# Recognizing a strand edge and its flanking helices on a Fusarium protein

The binder covers an exposed β-strand edge of the target, a largely nonpolar helix face beside it, and a loop near the N-terminus. The target is listed as the DAL5 allantoate/ureidosuccinate permease of the Fusarium fujikuroi species complex, and its sequence may represent only one domain.

Target: MSAPPSSDTPWSLNNKTAIVTGGSRGIGQAISIHLARKGLTKLAITYASNIKAAEETLKRCQELGVEQAIAIKADALDPQFGPKTIAEVVKRLDTTVVDILVNNAVLEDEVAEIAVGAERDRDG

Starting design, an 84-residue minibinder: MKRKERIYELNIKYISGGGVTLVNILIRDDVYDMPKLDLSEEEIEKILREIAIDLFKDAIDESDEPVRLIVDVKFIYEREREED

All structures and binding effects described here come from computational prediction, not from experiment.

At the outset, the binder's second strand pairs with target L101 and N103 through backbone hydrogen bonds. Its helix lies against target I27, I31, H34 and L35, and a loop reaches target W11 and L13. Mutations always refer to the binder.

## 1. Y32E+Y77F

With Y32E+Y77F, predicted binding is essentially unchanged. The loop tyrosine at 32 rests against target W11 and L13, whereas glutamate finds no lasting partner. Binder I27 picks up W11 and R28 gains a backbone hydrogen bond to target D99, which may offset the loss. Position 77, in the third strand, stays off the interface. The starting design is kept.

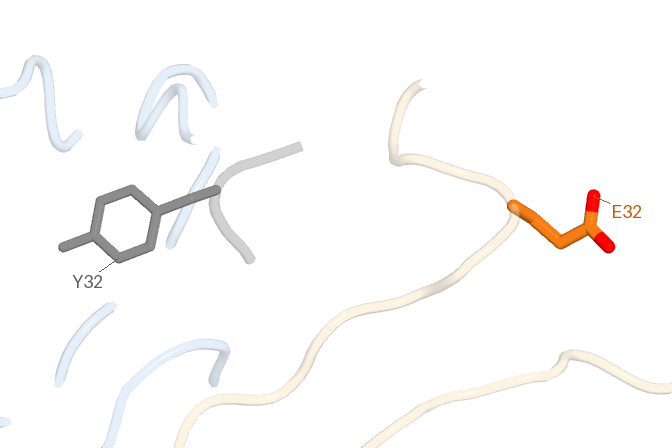
Y32E, with the old side chain gray and the new one orange; target residues, blue in these close-ups, are too distant to appear here. Throughout, dashed lines are the polar contacts of just the one model drawn; only those that persist from model to model count as bonds in the text.

## 2. E5D+D54Q+F56I

E5D+D54Q+F56I ranks worse than the starting design. In the binder's helix, neutral Q54 keeps a backbone hydrogen bond to target H34 but gives up aspartate's salt bridge with K38. F56 spans target I27 and I31, while the smaller isoleucine reaches only I27. Either loss could matter; position 5 has no steady contact in either form.

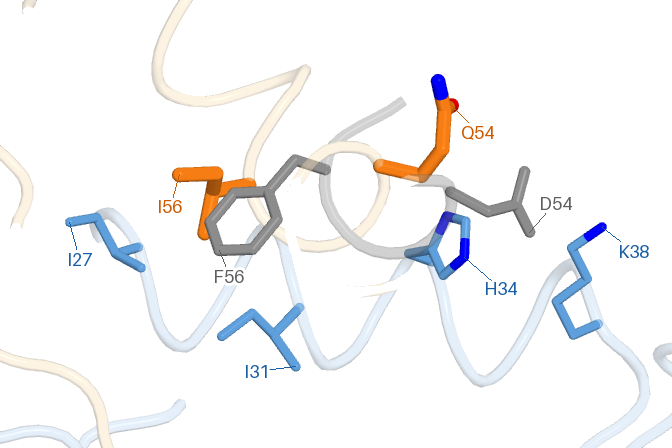
D54Q and F56I with target I27, I31, H34 and K38.

## 3. L26Y+L55M

Predicted affinity rises with L26Y+L55M, which becomes the best design so far. Position 26, on the pairing strand, retains its backbone hydrogen bond to target L101, and the tyrosine now also lies against that residue. In the helix, flexible M55 meets target H34 where leucine met L35. Broader coverage by the ring is a plausible explanation, though neither mutation is tested alone.

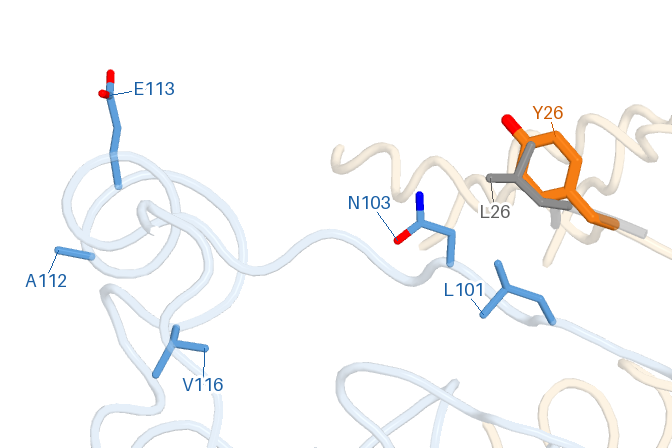
L26Y with target L101, N103, A112, E113 and V116.

## 4. L37Y+I47M

L37Y+I47M is predicted to be harmless, but brings no gain and is not kept. Loop position 37 has no regular partner as leucine or tyrosine. Methionine at helix position 47 loses isoleucine's contact with target W11, suggesting that this contact is dispensable here.

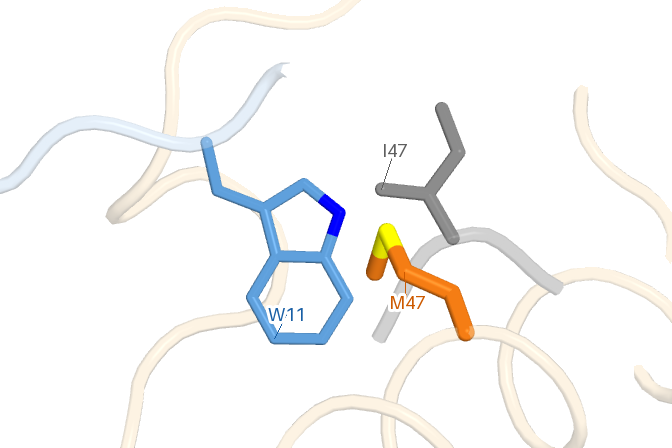
I47M beside target W11.

## 5. I25M+D30N+I51E

I25M+D30N+I51E scores above the best design so far and replaces it. M25 preserves the strand's contact with target V102. In the loop, D30 only grazes target K16, whereas N30 makes a backbone hydrogen bond with K16 and another hydrogen bond with D99. An amide can donate to that carboxylate, which aspartate would tend to repel. In the helix, E51 exchanges isoleucine's contact with target W11 for a salt bridge with K38.

The pose also shifts: binder V31 reaches target L13, Y32 pairs its backbone with S12, and L37 meets W11. Binder D33 and D54 lose their salt bridges to K16 and K38, respectively. The gain belongs to the combination.

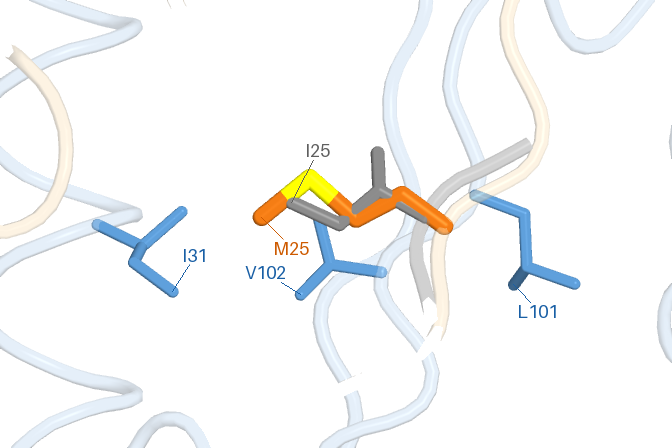
I25M with target I31, L101 and V102, the old binder superimposed on the new pose.

## 6. L37Y+F75Y

L37Y+F75Y ranks level with the best design so far and is set aside. The larger loop residue extends from target W11 to A3, P4 and P5, while strand position 75 stays clear of the target. Aromatic rings often sit well against proline, but this terminal segment may be too flexible to reward the coverage. Binder Y26 and Y32 also lose contact with target L101 and K38, respectively.

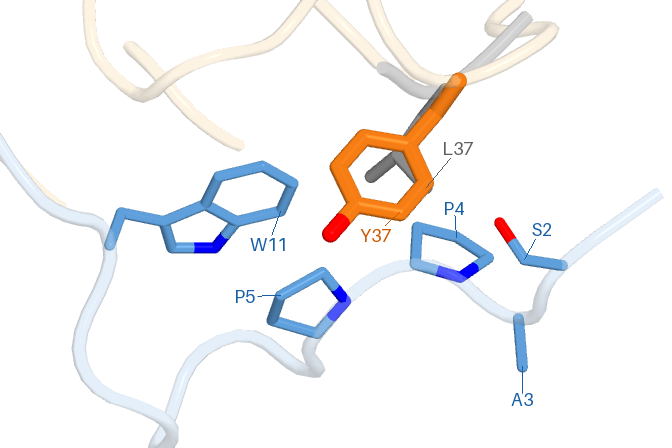
L37Y with target A3, P4, P5 and W11.

## 7. R28F+Y32W+Y77F

Predicted affinity falls sharply with R28F+Y32W+Y77F. F28 touches target D99 and V116 but lacks the hydrogen bonds that R28 makes to the backbone of V98 and D99. W32 still meets target W11 and L13, yet loses K38 and the backbone pairing with S12. Binder N30 loses its hydrogen bonds too. The added nonpolar contacts, including F77 against target A118, apparently cannot replace this polar network.

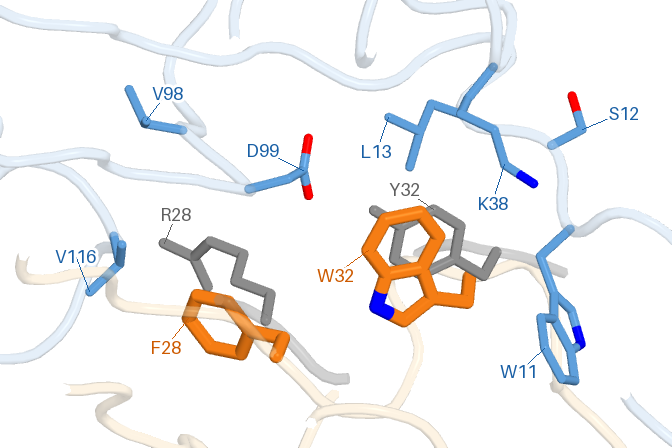
Y32W and R28F with target W11, S12, L13, K38, V98, D99 and V116.

## 8. I7F+Y26M+N30D

I7F+Y26M+N30D scores far below the best design so far. F7, in the first strand, touches target V116 as isoleucine does. M26 keeps the backbone bond but sheds tyrosine's contacts with target L101, A112, E113 and V116. D30 loses the hydrogen bonds to target K16 and D99, and binder R28 also lets go of D99. Restoring a negative charge near D99 may unsettle this end of the strand, although the mutations are not separated.

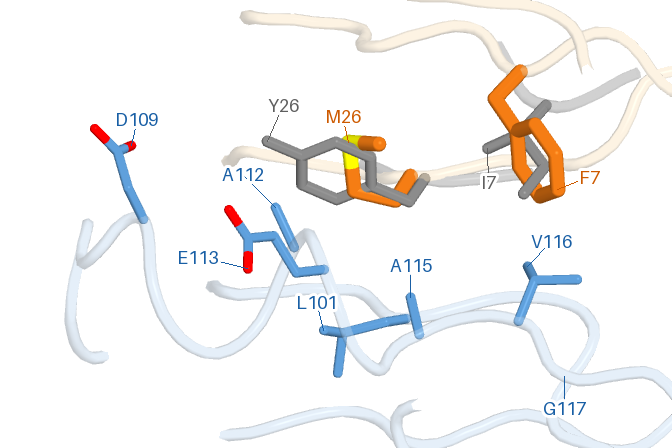
Y26M and I7F with target L101, A112, E113 and V116.

## 9. I27N+Y32D+K36E

I27N+Y32D+K36E is predicted to be very harmful. Polar N27 scarcely reaches target I100, against which the strand's isoleucine sits. D32 loses all of tyrosine's contacts, and loop position 36 has none before or after. The pose shifts and binder N30 loses its hydrogen bonds. An acid at 32 is tolerated in mutant 1, so the cost may come from N27 or from the loop's closer engagement since mutant 5.

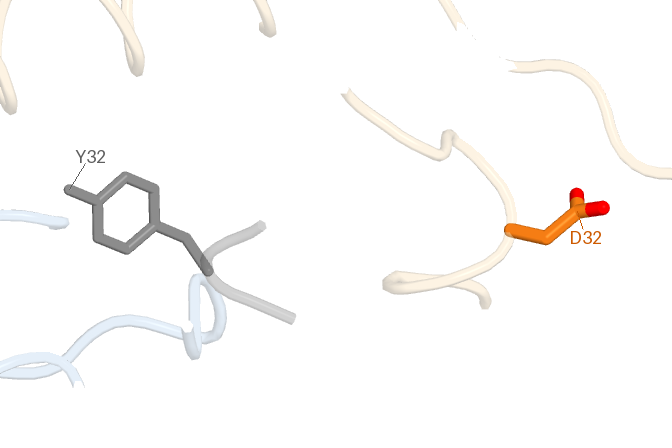
Y32D, with the old binder superimposed on the new pose and no target residue near enough to draw.

## 10. I70K+R79V

Predicted binding is reduced by I70K+R79V. Both positions lie in the third strand. R79 brushes target G117, A118 and E119, and valine removes that faint contact along with a potentially favorable charge. Position 70 has no steady target partner in either form, so the contacts explain little.

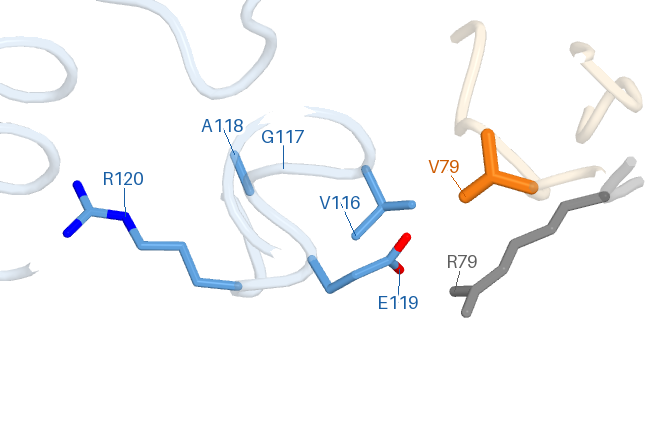
R79V with target G117, A118 and E119.

## 11. E9K+I70K

E9K+I70K also ranks worse. Neither strand position holds a target contact before or after, although binder Y32 loses its backbone bond to target S12. I70K is shared with mutant 10, hinting that lysine there disturbs the binder's own fold, but this remains an inference.

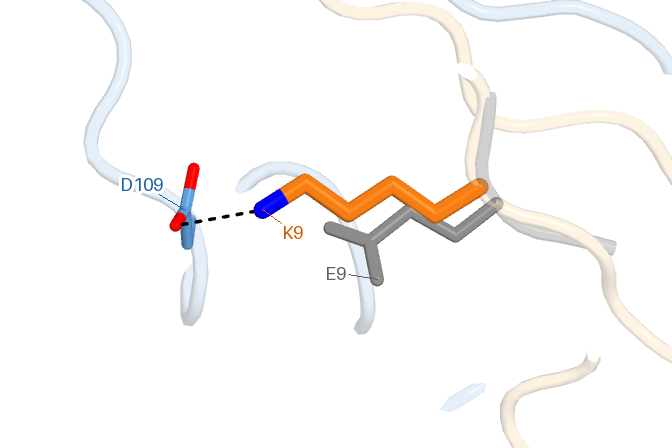
E9K near target D109.

## 12. E5D+I47E+I76T

E5D+I47E+I76T lowers predicted affinity. E47 still touches target W11, placing a charge where the helix had offered a nonpolar partner to the indole. Strand positions 5 and 76 remain off the interface, and binder Y26 loses its side-chain contact with target L101. The charge may be unwelcome, but the contacts give no clear cause.

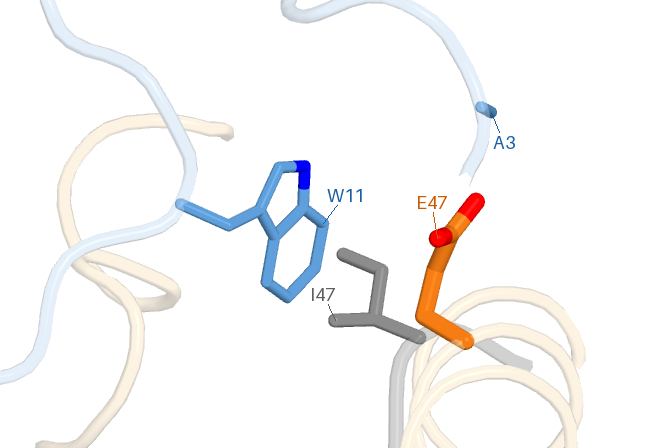
I47E with target A3 and W11.

## 13. V23I+V31Y+I76V

V23I+V31Y+I76V ranks far worse than the best design so far. I23 turns a marginal strand contact into a steady one with target I27, and position 76 stays uninvolved. Y31 meets target L13 and I100 just as valine does, but neighboring binder Y32 loses its S12 backbone bond and K38 contact. The bulky ring may displace the loop from a site that valine already fills.

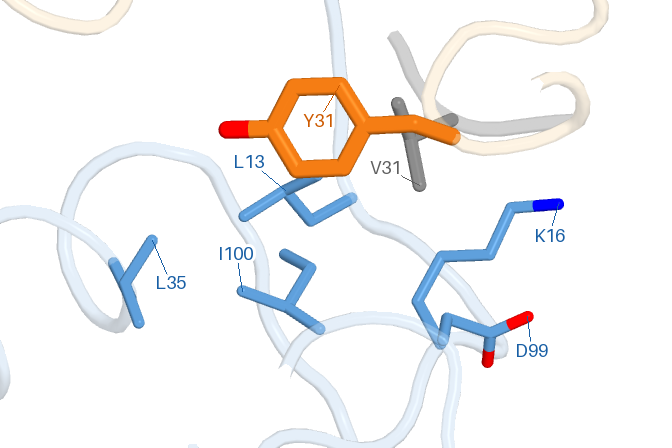
V31Y with target L13, K16, L35, D99 and I100.

## 14. D33V+L37Y

D33V+L37Y scores below the best design so far. Valine cannot reproduce the hydrogen bond from D33 to the backbone of target S12, and Y37 loses leucine's contact with W11. The loop's hydrogen bonds through N30 and Y32 disappear as well. Since L37Y is tolerated in mutants 4 and 6, D33V is the likelier cause, perhaps because aspartate holds the loop in register.

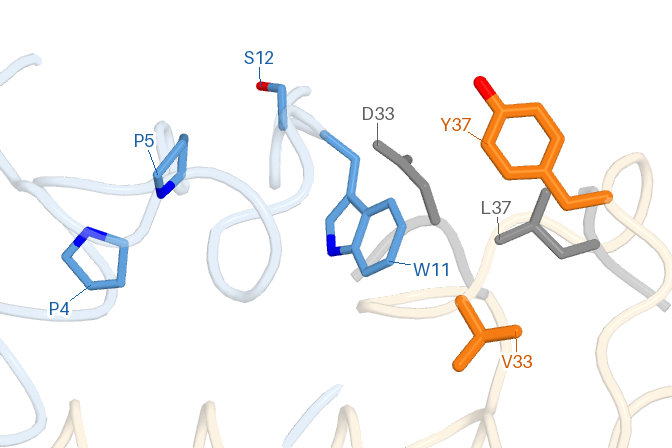
L37Y and D33V with target P4, P5, W11 and S12.

## 15. Y26R+R28A+D54P

Y26R+R28A+D54P leaves predicted binding about the same and is not adopted. R26 retains the backbone bond to target L101 and contact with V116, but covers less than tyrosine. A28 loses the hydrogen bond to target V98 while preserving backbone pairing with D99. In the helix, P54 settles against target H34, which aspartate only skims. Strand pairing may thus matter more than the side chains at 26 and 28, unless new helix contacts compensate.

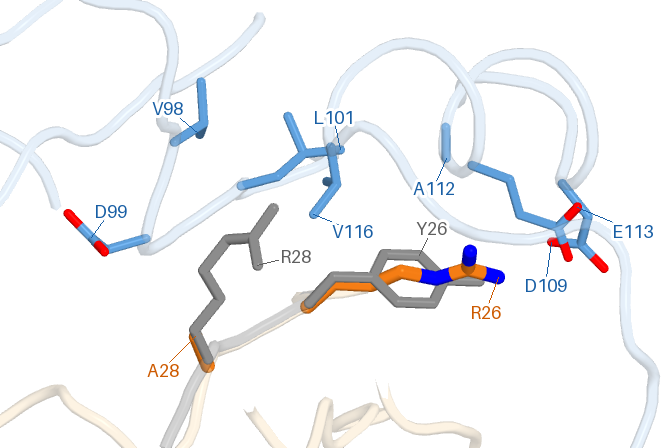
Y26R and R28A with target V98, D99, L101, A112, E113 and V116.

## 16. I7W+Y32W

With I7W+Y32W, predicted binding is greatly reduced. W7 loses isoleucine's contact with target V116 and merely skirts V98 and D99. W32 keeps target W11 but loses L13, K38 and the S12 backbone bond. The pose shifts, and binder N30 loses its bond to target K16. Either indole may be too large; Y32W also accompanies the steep decline in mutant 7.

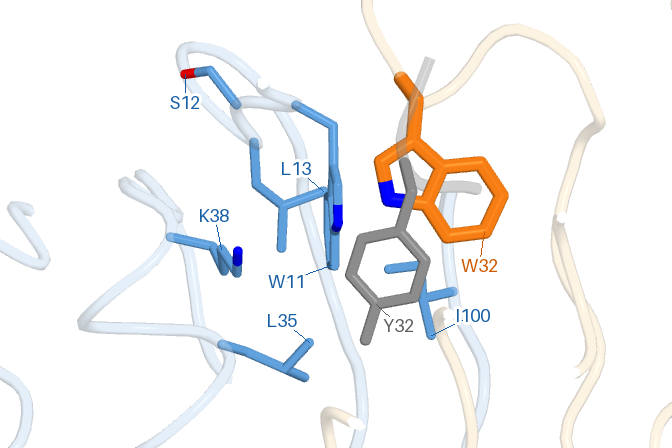
Y32W with target W11, S12, L13, L35, K38 and I100.

## The resulting design

Mutant 5 is the best overall, carrying I25M+L26Y+D30N+I51E+L55M. It ranks far better than the starting design, and its interface is predicted with confidence.

Final sequence: MKRKERIYELNIKYISGGGVTLVNMYIRDNVYDMPKLDLSEEEIEKILREEAIDMFKDAIDESDEPVRLIVDVKFIYEREREED

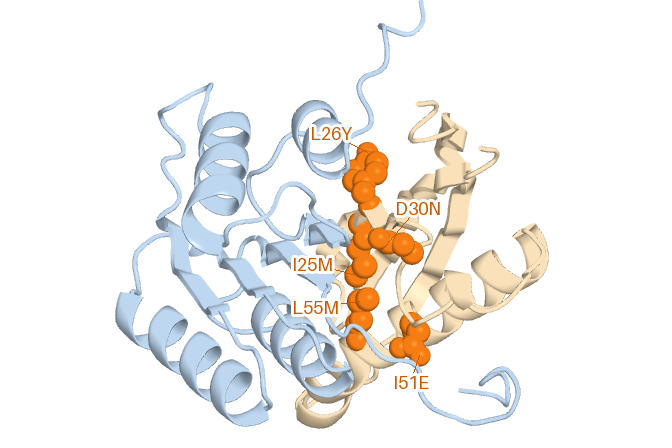
The final complex, with the target pale blue, the binder pale orange and side chains that differ from the start as orange spheres.

## What this target wants

The predictions favor a strand whose backbone at binder positions 24, 26 and 28 pairs with target N103, L101 and D99. Nonpolar M25 and I27 cover target V102 and I100. Tyrosine at 26 and isoleucine at 7 reach target V116, although arginine at 26 with alanine at 28 is tolerated in one combination.

In the following loop, they favor a neutral amide at 30 for target K16 and D99, compact valine at 31 for L13 and I100, tyrosine at 32 for W11 and L13, and aspartate at 33 for the S12 backbone. Every steep decline comes with lost hydrogen bonds in this loop.

On the binder's helix, the favored design places nonpolar M55 and F56 over target I27, I31 and H34, with acidic E51 and D58 facing target K38 and R37.

Although tested only in combinations, the changes the predictions disfavor include larger aromatics at binder positions 7, 28, 31 and 32, a polar residue at 27, an acid at 30 or 47, valine at 33 and lysine at 70. Extra contacts bring no predicted benefit when the strand and loop lose their hydrogen bonds to the target.